# A nanobody at the helix and sheet of a DUF1330 protein

The surface covered by this nanobody lay where a helix runs beside a β-sheet in the target, a DUF1330 domain-containing protein from Actinomycetes. It offered a patch of leucines, alanines and tyrosines, bordered by charged side chains. All structures and binding effects described here were computed, and none was measured.

Target sequence: MAVDPRGADLARLTEEDPGGPVVMLNLLRFAPDGRSSYEEYSRRAAAFLKRYGGELLYAGDGGTPLVAEDGQAWDAVLLVRYPDRAAFSRMVADPEYQEITGLRSRALAEAVLQPTSPWSPVVNGDHEVRTVSASCEPDHQ

Starting nanobody sequence: QLQLVESGGGLVQAGGSMRLSCAASRNVFFMTLGWHRQAPGKQRELVAKIWLGDPDYADSVKGRFTISRDNTKNTVYLQMNSLKVEDTAVYYCAARLSKLNPPYWGQGTQVTVSS

Backbone model:
Amino acid sequence: MAVDPRGADLARLTEEDPGGPVVMLNLLRFAPDGRSSYEEYSRRAAAFLKRYGGELLYAGDGGTPLVAEDGQAWDAVLLVRYPDRAAFSRMVADPEYQEITGLRSRALAEAVLQPTSPWSPVVNGDHEVRTVSASCEPDHQ
Amino acid sequence: QLQLVESGGGLVQAGGSMRLSCAASRNVFFMTLGWHRQAPGKQRELVAKIWLGDPDYADSVKGRFTISRDNTKNTVYLQMNSLKVEDTAVYYCAARLSKLNPPYWGQGTQVTVSS
């Protein structure tokens, strides 16, 4: 079972890049006693997320699925946003990050790591979208 | 739903040490945990926060305070050394999953530093 991205997968991630932010979906099933290894990986990975602009948007424990095919159950779900796919690829390519990936690999029996593109700003509840980029600032900042 | 309960506050002499604890009622491993304080007549201010293993501190406490966590107990700690009268405040524990979520707050614990 693949739990880590391979070279061909990383090449395709770059080739198919639509531009803009990417939210990486993590669906995790832990190996026996793997939760502690994943927690240690996460502690060490925090510095790399900070370095490459990664931001945790959601983390949660999986419950019993209400609707699923056999074997479609996950112990944890994380959503991590990166500024773009290149930022994620640079993090994976960082030799210091590669020193800790064994903790992740040993932690997981099964995983999905899937790029998603965030939807455009929501127009229901209509209001001017304020940017926090260097080109535009909120009124009271 | 998530409850945060602070303990460990009290009276201490300037130059002394004190450790605050904050117990969470459920798993907070991926949350940013932090300590804020509010002195009488002042606004609440961030003291320290930690996400996983990555702490940040207010300039006024760097080198004197250490934030840490024990994930087996869902507990975050603030070790306060070399205490000053200016550190006198109510200290509040906070937890937040991401900037997309409002923080959860504890009810606070009083720290009083006497000269």

Residues were numbered sequentially along each chain, without an antibody numbering scheme. In the starting model, all three of the binder's complementarity-determining regions (CDRs) touched the target. In CDR1, F29 rested on E39 and S42 of the target helix, while F30 reached from the helix to the sheet. In CDR2, W51 and L52 gathered around target A46, and both D54 and D56 formed salt bridges with target K50. CDR3 residues 97 to 100 lay along the target strand carrying E55, L57 and Y58.

Each trial changed the best design so far, called the template, and was judged against it.

## CDR1 and CDR2 along the target helix

Trial 1 made the mutation M31Y in CDR1, and the variant scored above the starting design. Neither the methionine nor the tyrosine kept up a contact with the target, so the contacts did not explain the gain. An effect on the shape of the loop was one possibility. Y31 was carried forward in the new template.

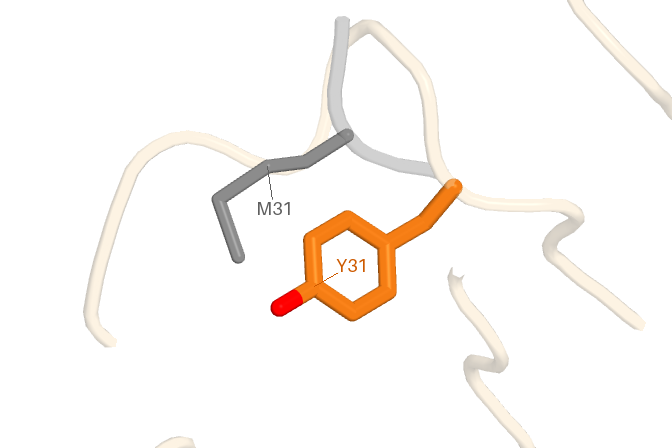
M31Y, with the old side chain in gray and the new one in orange; target residues, blue in close-ups, were too distant to be drawn here. Each close-up shows one of several predicted models, with close polar atoms joined by dashes; the discussion ignores those that don't recur across predictions.

Trial 2, D54R in CDR2, was expected to reduce affinity. The aspartate had formed a salt bridge with target K50, whereas the arginine variant could not be placed with confidence. Reversing the charge would replace an attraction to that lysine with a repulsion, which was a plausible reason for the loss. The template kept D54.

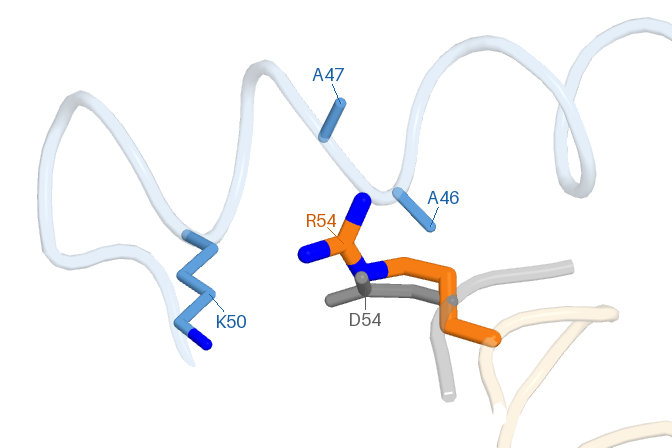
D54R beside target residues A46, A47 and K50.

Trial 3 introduced F30S in CDR1 and was predicted to be severely damaging. The phenylalanine ring had touched Y38 and S42 on the target helix, together with L56, A59 and L78 on the sheet. No reliable pose emerged for the serine variant. Serine is small and polar, so it probably left this largely hydrophobic space unfilled. The mutation was discarded.

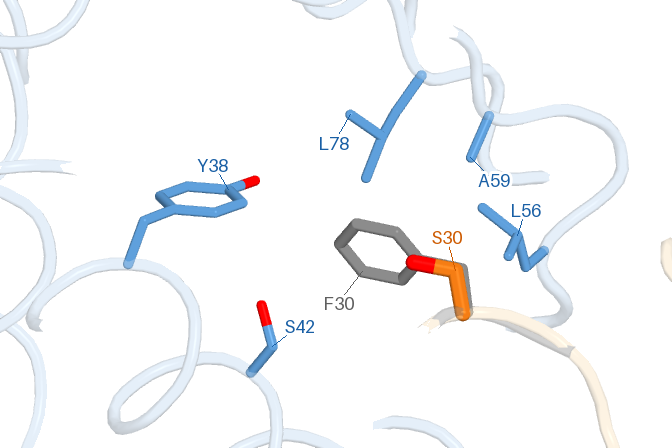
F30S laid onto the template's pose, with target Y38, S42, L56, A59 and L78.

Trial 4, D54L, was expected to enhance affinity. The salt bridge from this position to target K50 disappeared, and the leucine instead lay against target A46, A47 and K50. The binder also shifted, and its F29 gained a contact with target R43. Alanine methyl groups and the hydrocarbon stem of a lysine make a fairly nonpolar surface, and covering it may have been worth more than an exposed ion pair, which must compete with water. L54 became part of the template.

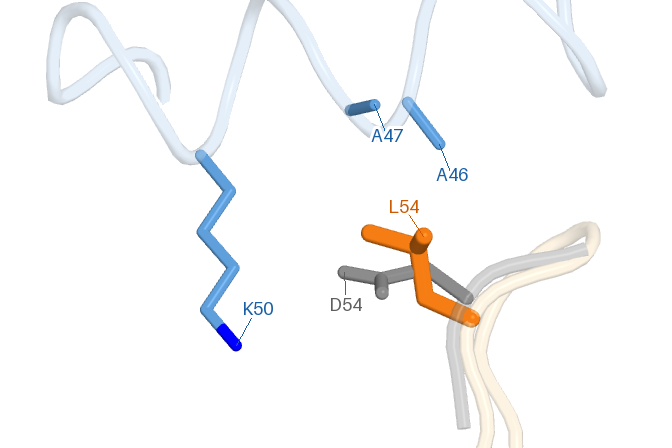
D54L with target A46, A47 and K50.

Trial 5 followed with L54Y, which scored far below the new template. The tyrosine still touched target A46 and A47, but it lost the leucine's contact with K50, and the pose moved. A long, rigid ring apparently fitted this stretch of helix less well than a compact, branched chain. A larger side chain does not necessarily pack better. Leucine stayed.

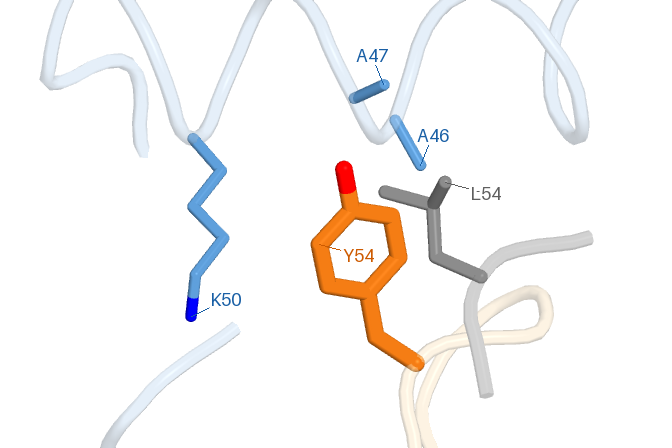
L54Y next to target A46, A47 and K50.

## The charged borders and the patch between them

Trial 6 placed K99V in CDR3 and was predicted to be tolerated, scoring about level with the template. The lysine had lain against target E55 and formed a salt bridge with it. Valine kept the packing, gave up the charge pair, and showed a backbone hydrogen bond to target H140. Either the salt bridge contributed little or the new bond made up for it. With no clear gain, K99 was retained.

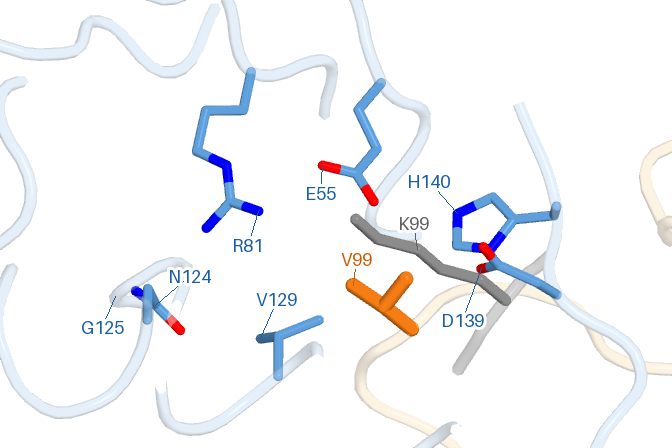
K99V among target E55, R81, N124, G125, V129, D139 and H140.

Trial 7 combined F30Y in CDR1 with G53D in CDR2, and the pair was superior by the score. The tyrosine preserved the contacts that phenylalanine made in this template, with target S42, L56, A59 and L78, and added a hydrogen bond to S42. At binder position 53, where glycine had made no lasting contact, aspartate settled against target R43 and formed a salt bridge. The pose shifted as well.

Each mutation thus added a polar interaction without giving up its position's packing. Because they arrived together, the gain could not be assigned to either one. Both Y30 and D53 entered the template.

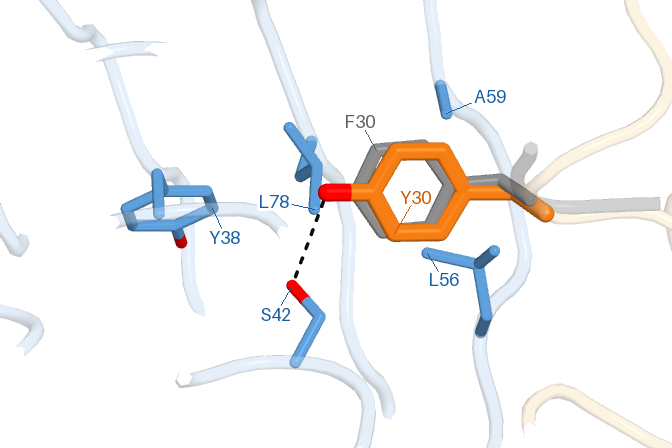
F30Y surrounded by target Y38, S42, L56, A59 and L78.

Trial 8, K99S, left predicted affinity essentially unchanged. In this template the lysine paired with target E55 but also sat near target R81, another positive charge. With serine, the binder moved and made hydrogen bonds to E55, one of them involving backbone. These bonds, along with relief from the repulsion, may have balanced the lost salt bridge. As with valine, a positive charge seemed dispensable here. The template remained as it was.

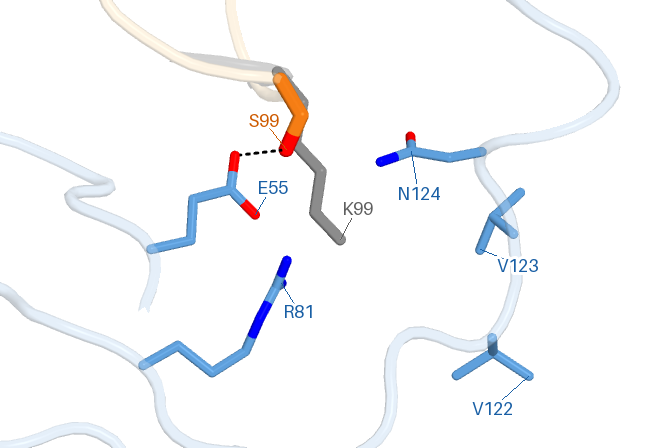
K99S with target E55, R81, V122, V123 and N124.

## CDR3 along the target strand

Trial 9 tested L97M, which scored about the same as the template. By this stage the binder's leucine only grazed target L56 and A59. Methionine, in a shifted pose, brushed those residues and target L57 just as lightly. Exchanging similarly sized hydrophobic side chains at such a loose contact probably changed little of the buried surface. L97 was kept.

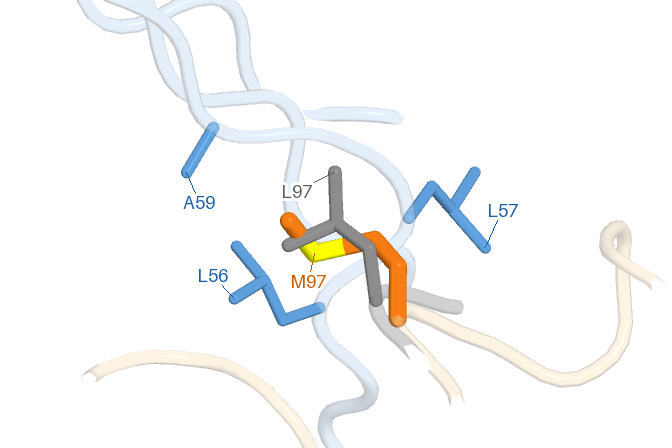
L97M near target L56, L57 and A59.

Trial 10 paired R96E with L100W, and the result was markedly inferior by the score. Binder position 96 had no stable target contact as either arginine or glutamate. At position 100, tryptophan kept the leucine's contact with target L57 and also reached target V123, while the pose changed.

The contacts alone did not account for so large a loss. The charge reversal might have disturbed CDR3 from within, or the bulky indole might have pushed the binder into a poorer position, but the trial could not separate these ideas. Neither mutation was carried forward.

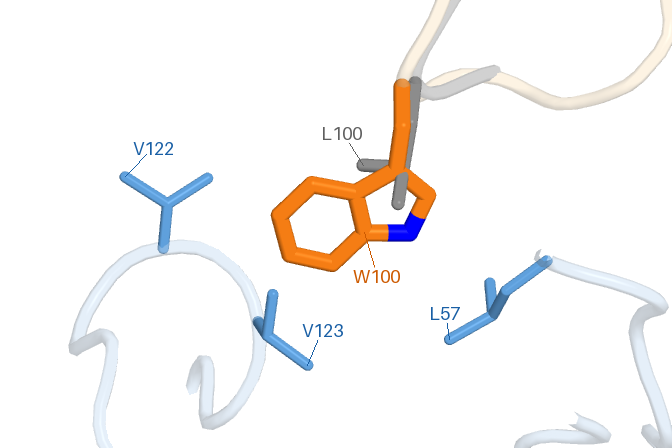
L100W with target L57, V122 and V123.

## The CDR1 aromatics and the surroundings of target R43

Trial 11 brought together Y30W and D53L and was expected to reduce affinity sharply. Tryptophan covered the same target residues as tyrosine, plus Y38, but lacked the hydrogen bond to S42. Leucine still leaned on target R43 but could not form a salt bridge with it. The binder shifted too. Both polar interactions gained in trial 7 had gone while the packing survived, suggesting that at least one of them mattered, although the larger ring might also have been hard to accommodate. The template kept Y30 and D53.

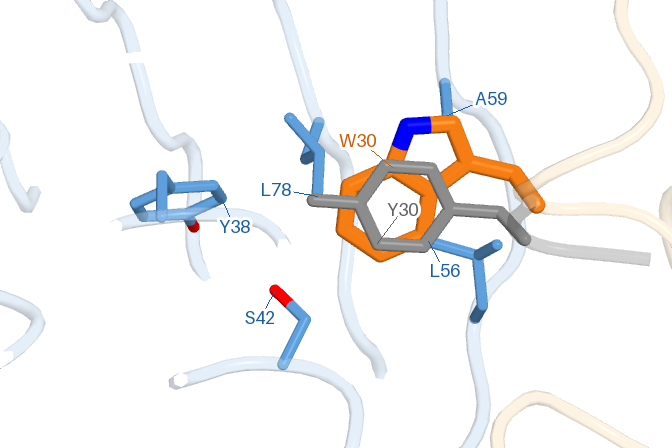
Y30W among target Y38, S42, L56, A59 and L78.

Trial 12, F29K in CDR1, scored far below the template. The phenylalanine had lain across target E39, S42 and R43, and the lysine variant had no dependable placement. A lysine might seem a natural partner for E39, but it would also bring a positive charge toward R43. The ring probably used the carbon-rich stems of these charged residues as a packing surface, which a flexible, charged chain would cover poorly. F29 stayed.

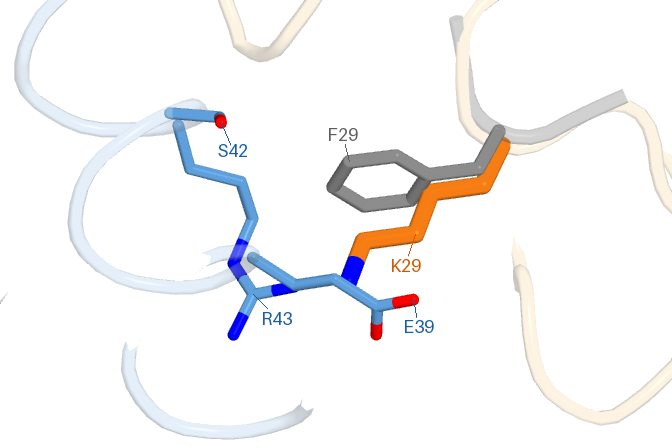
F29K overlaid on the template's pose, with target E39, S42 and R43.

Trial 13 made the single mutation D53Y, which was predicted to be strongly damaging. Tyrosine remained against target R43, but the salt bridge was lost. Because binder Y30 was untouched, this trial isolated position 53 and supported the inference that its negative charge was useful. The bulk of tyrosine could have added to the penalty, so the result did not establish how much of the gain in trial 7 had come from aspartate. D53 was retained.

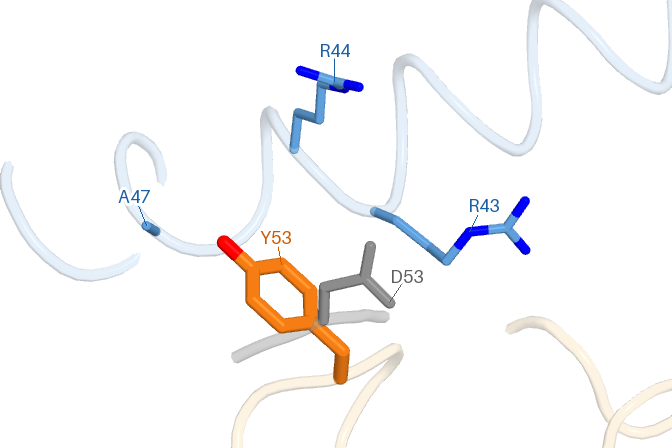
D53Y beside target R43, R44 and A47.

Trial 14, Y30R, was far inferior to the template by the score. The tyrosine had hydrogen-bonded to target S42 while nestling against L56, A59 and L78. With arginine, the binder's position was too uncertain to assign contacts. Arginine is large and can donate hydrogen bonds, but burying its charge among nonpolar residues is costly. Together with the serine result in trial 3, this suggested that the site favored an uncharged side chain big enough to fill it. Y30 remained.

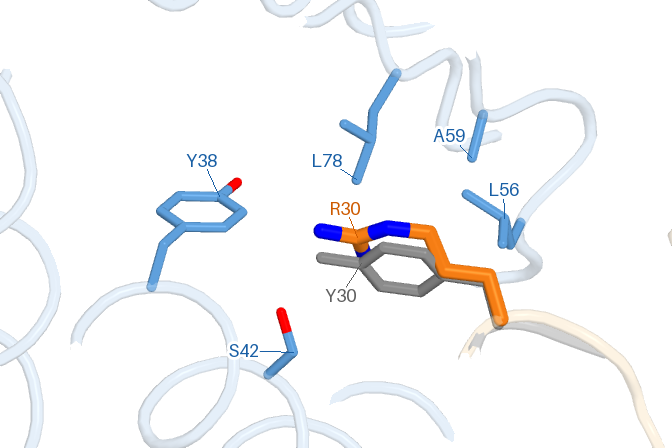
Y30R superimposed on the template's pose, with target Y38, S42, L56, A59 and L78.

## CDR3 between the strand and a target loop

Trial 15 introduced K99W and scored below the template. The lysine's salt bridge to target E55 and its closeness to target R81 both disappeared. Tryptophan formed a hydrogen bond to E55 and spread over target L57 and the loop residues V122, V123 and N124. Since valine and serine had been tolerated, loss of the charge was an unlikely explanation by itself. Fitting a large ring beside the loop may have cost more than the added contacts returned. The template kept K99.

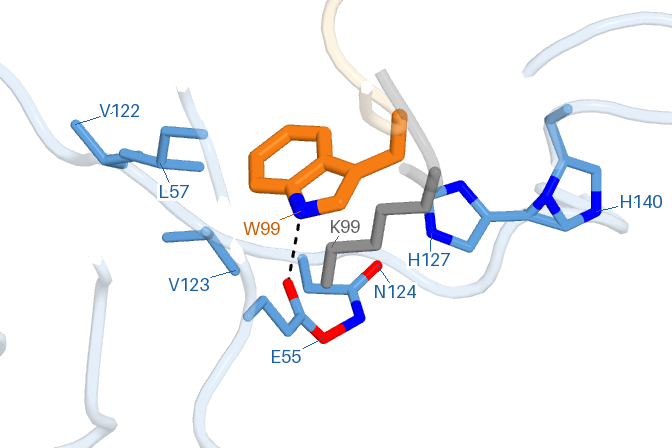
K99W with target E55, L57, V122, V123, N124, H127 and H140.

## The whole interface

The best design overall came from trial 7 and carried M31Y, D54L, F30Y and G53D. It scored far above the starting nanobody, and its interface was predicted with moderate confidence.

Final nanobody sequence: QLQLVESGGGLVQAGGSMRLSCAASRNVFYYTLGWHRQAPGKQRELVAKIWLDLPDYADSVKGRFTISRDNTKNTVYLQMNSLKVEDTAVYYCAARLSKLNPPYWGQGTQVTVSS

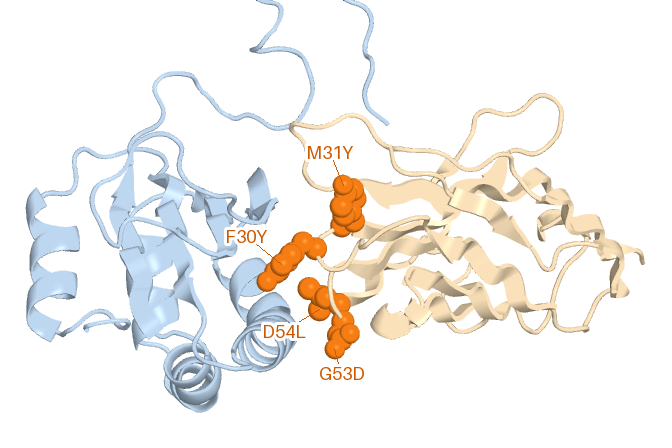
The final complex, with the target in pale blue, the binder in pale orange, and the side chains that differed from the start as orange spheres.

The predictions favored a binder with aromatic side chains at CDR1 positions 29 and 30. F29 covered the target helix around E39, S42 and R43, while Y30 spanned helix and sheet and hydrogen-bonded to target S42. Phenylalanine also served at position 30. Tyrosine was preferred to methionine at position 31, for reasons the contacts did not reveal.

In CDR2, the favored arrangement was a small acidic residue at position 53, facing target R43, and a medium-sized aliphatic residue at position 54, against target A46 and K50. Binder W51 and L52 added hydrophobic packing along the helix, and S98 and L100 in CDR3 held the target strand at L57, with S98 bonding to its backbone. None of these was mutated on its own, so their importance rested on modelled contacts. Position 99 was more permissive, accepting lysine, valine or serine about equally, and position 97 accepted leucine or methionine.

The predictions argued against a positive charge at binder positions 29, 30 or 54, a small polar residue at 30, and bulky aromatics at 53, 54 or 99. They also disfavored R96E with L100W and Y30W with D53L, each tested only as a pair. Overall, they favored well-fitted nonpolar packing supported by matched polar partners, and simply touching more of the target was not enough.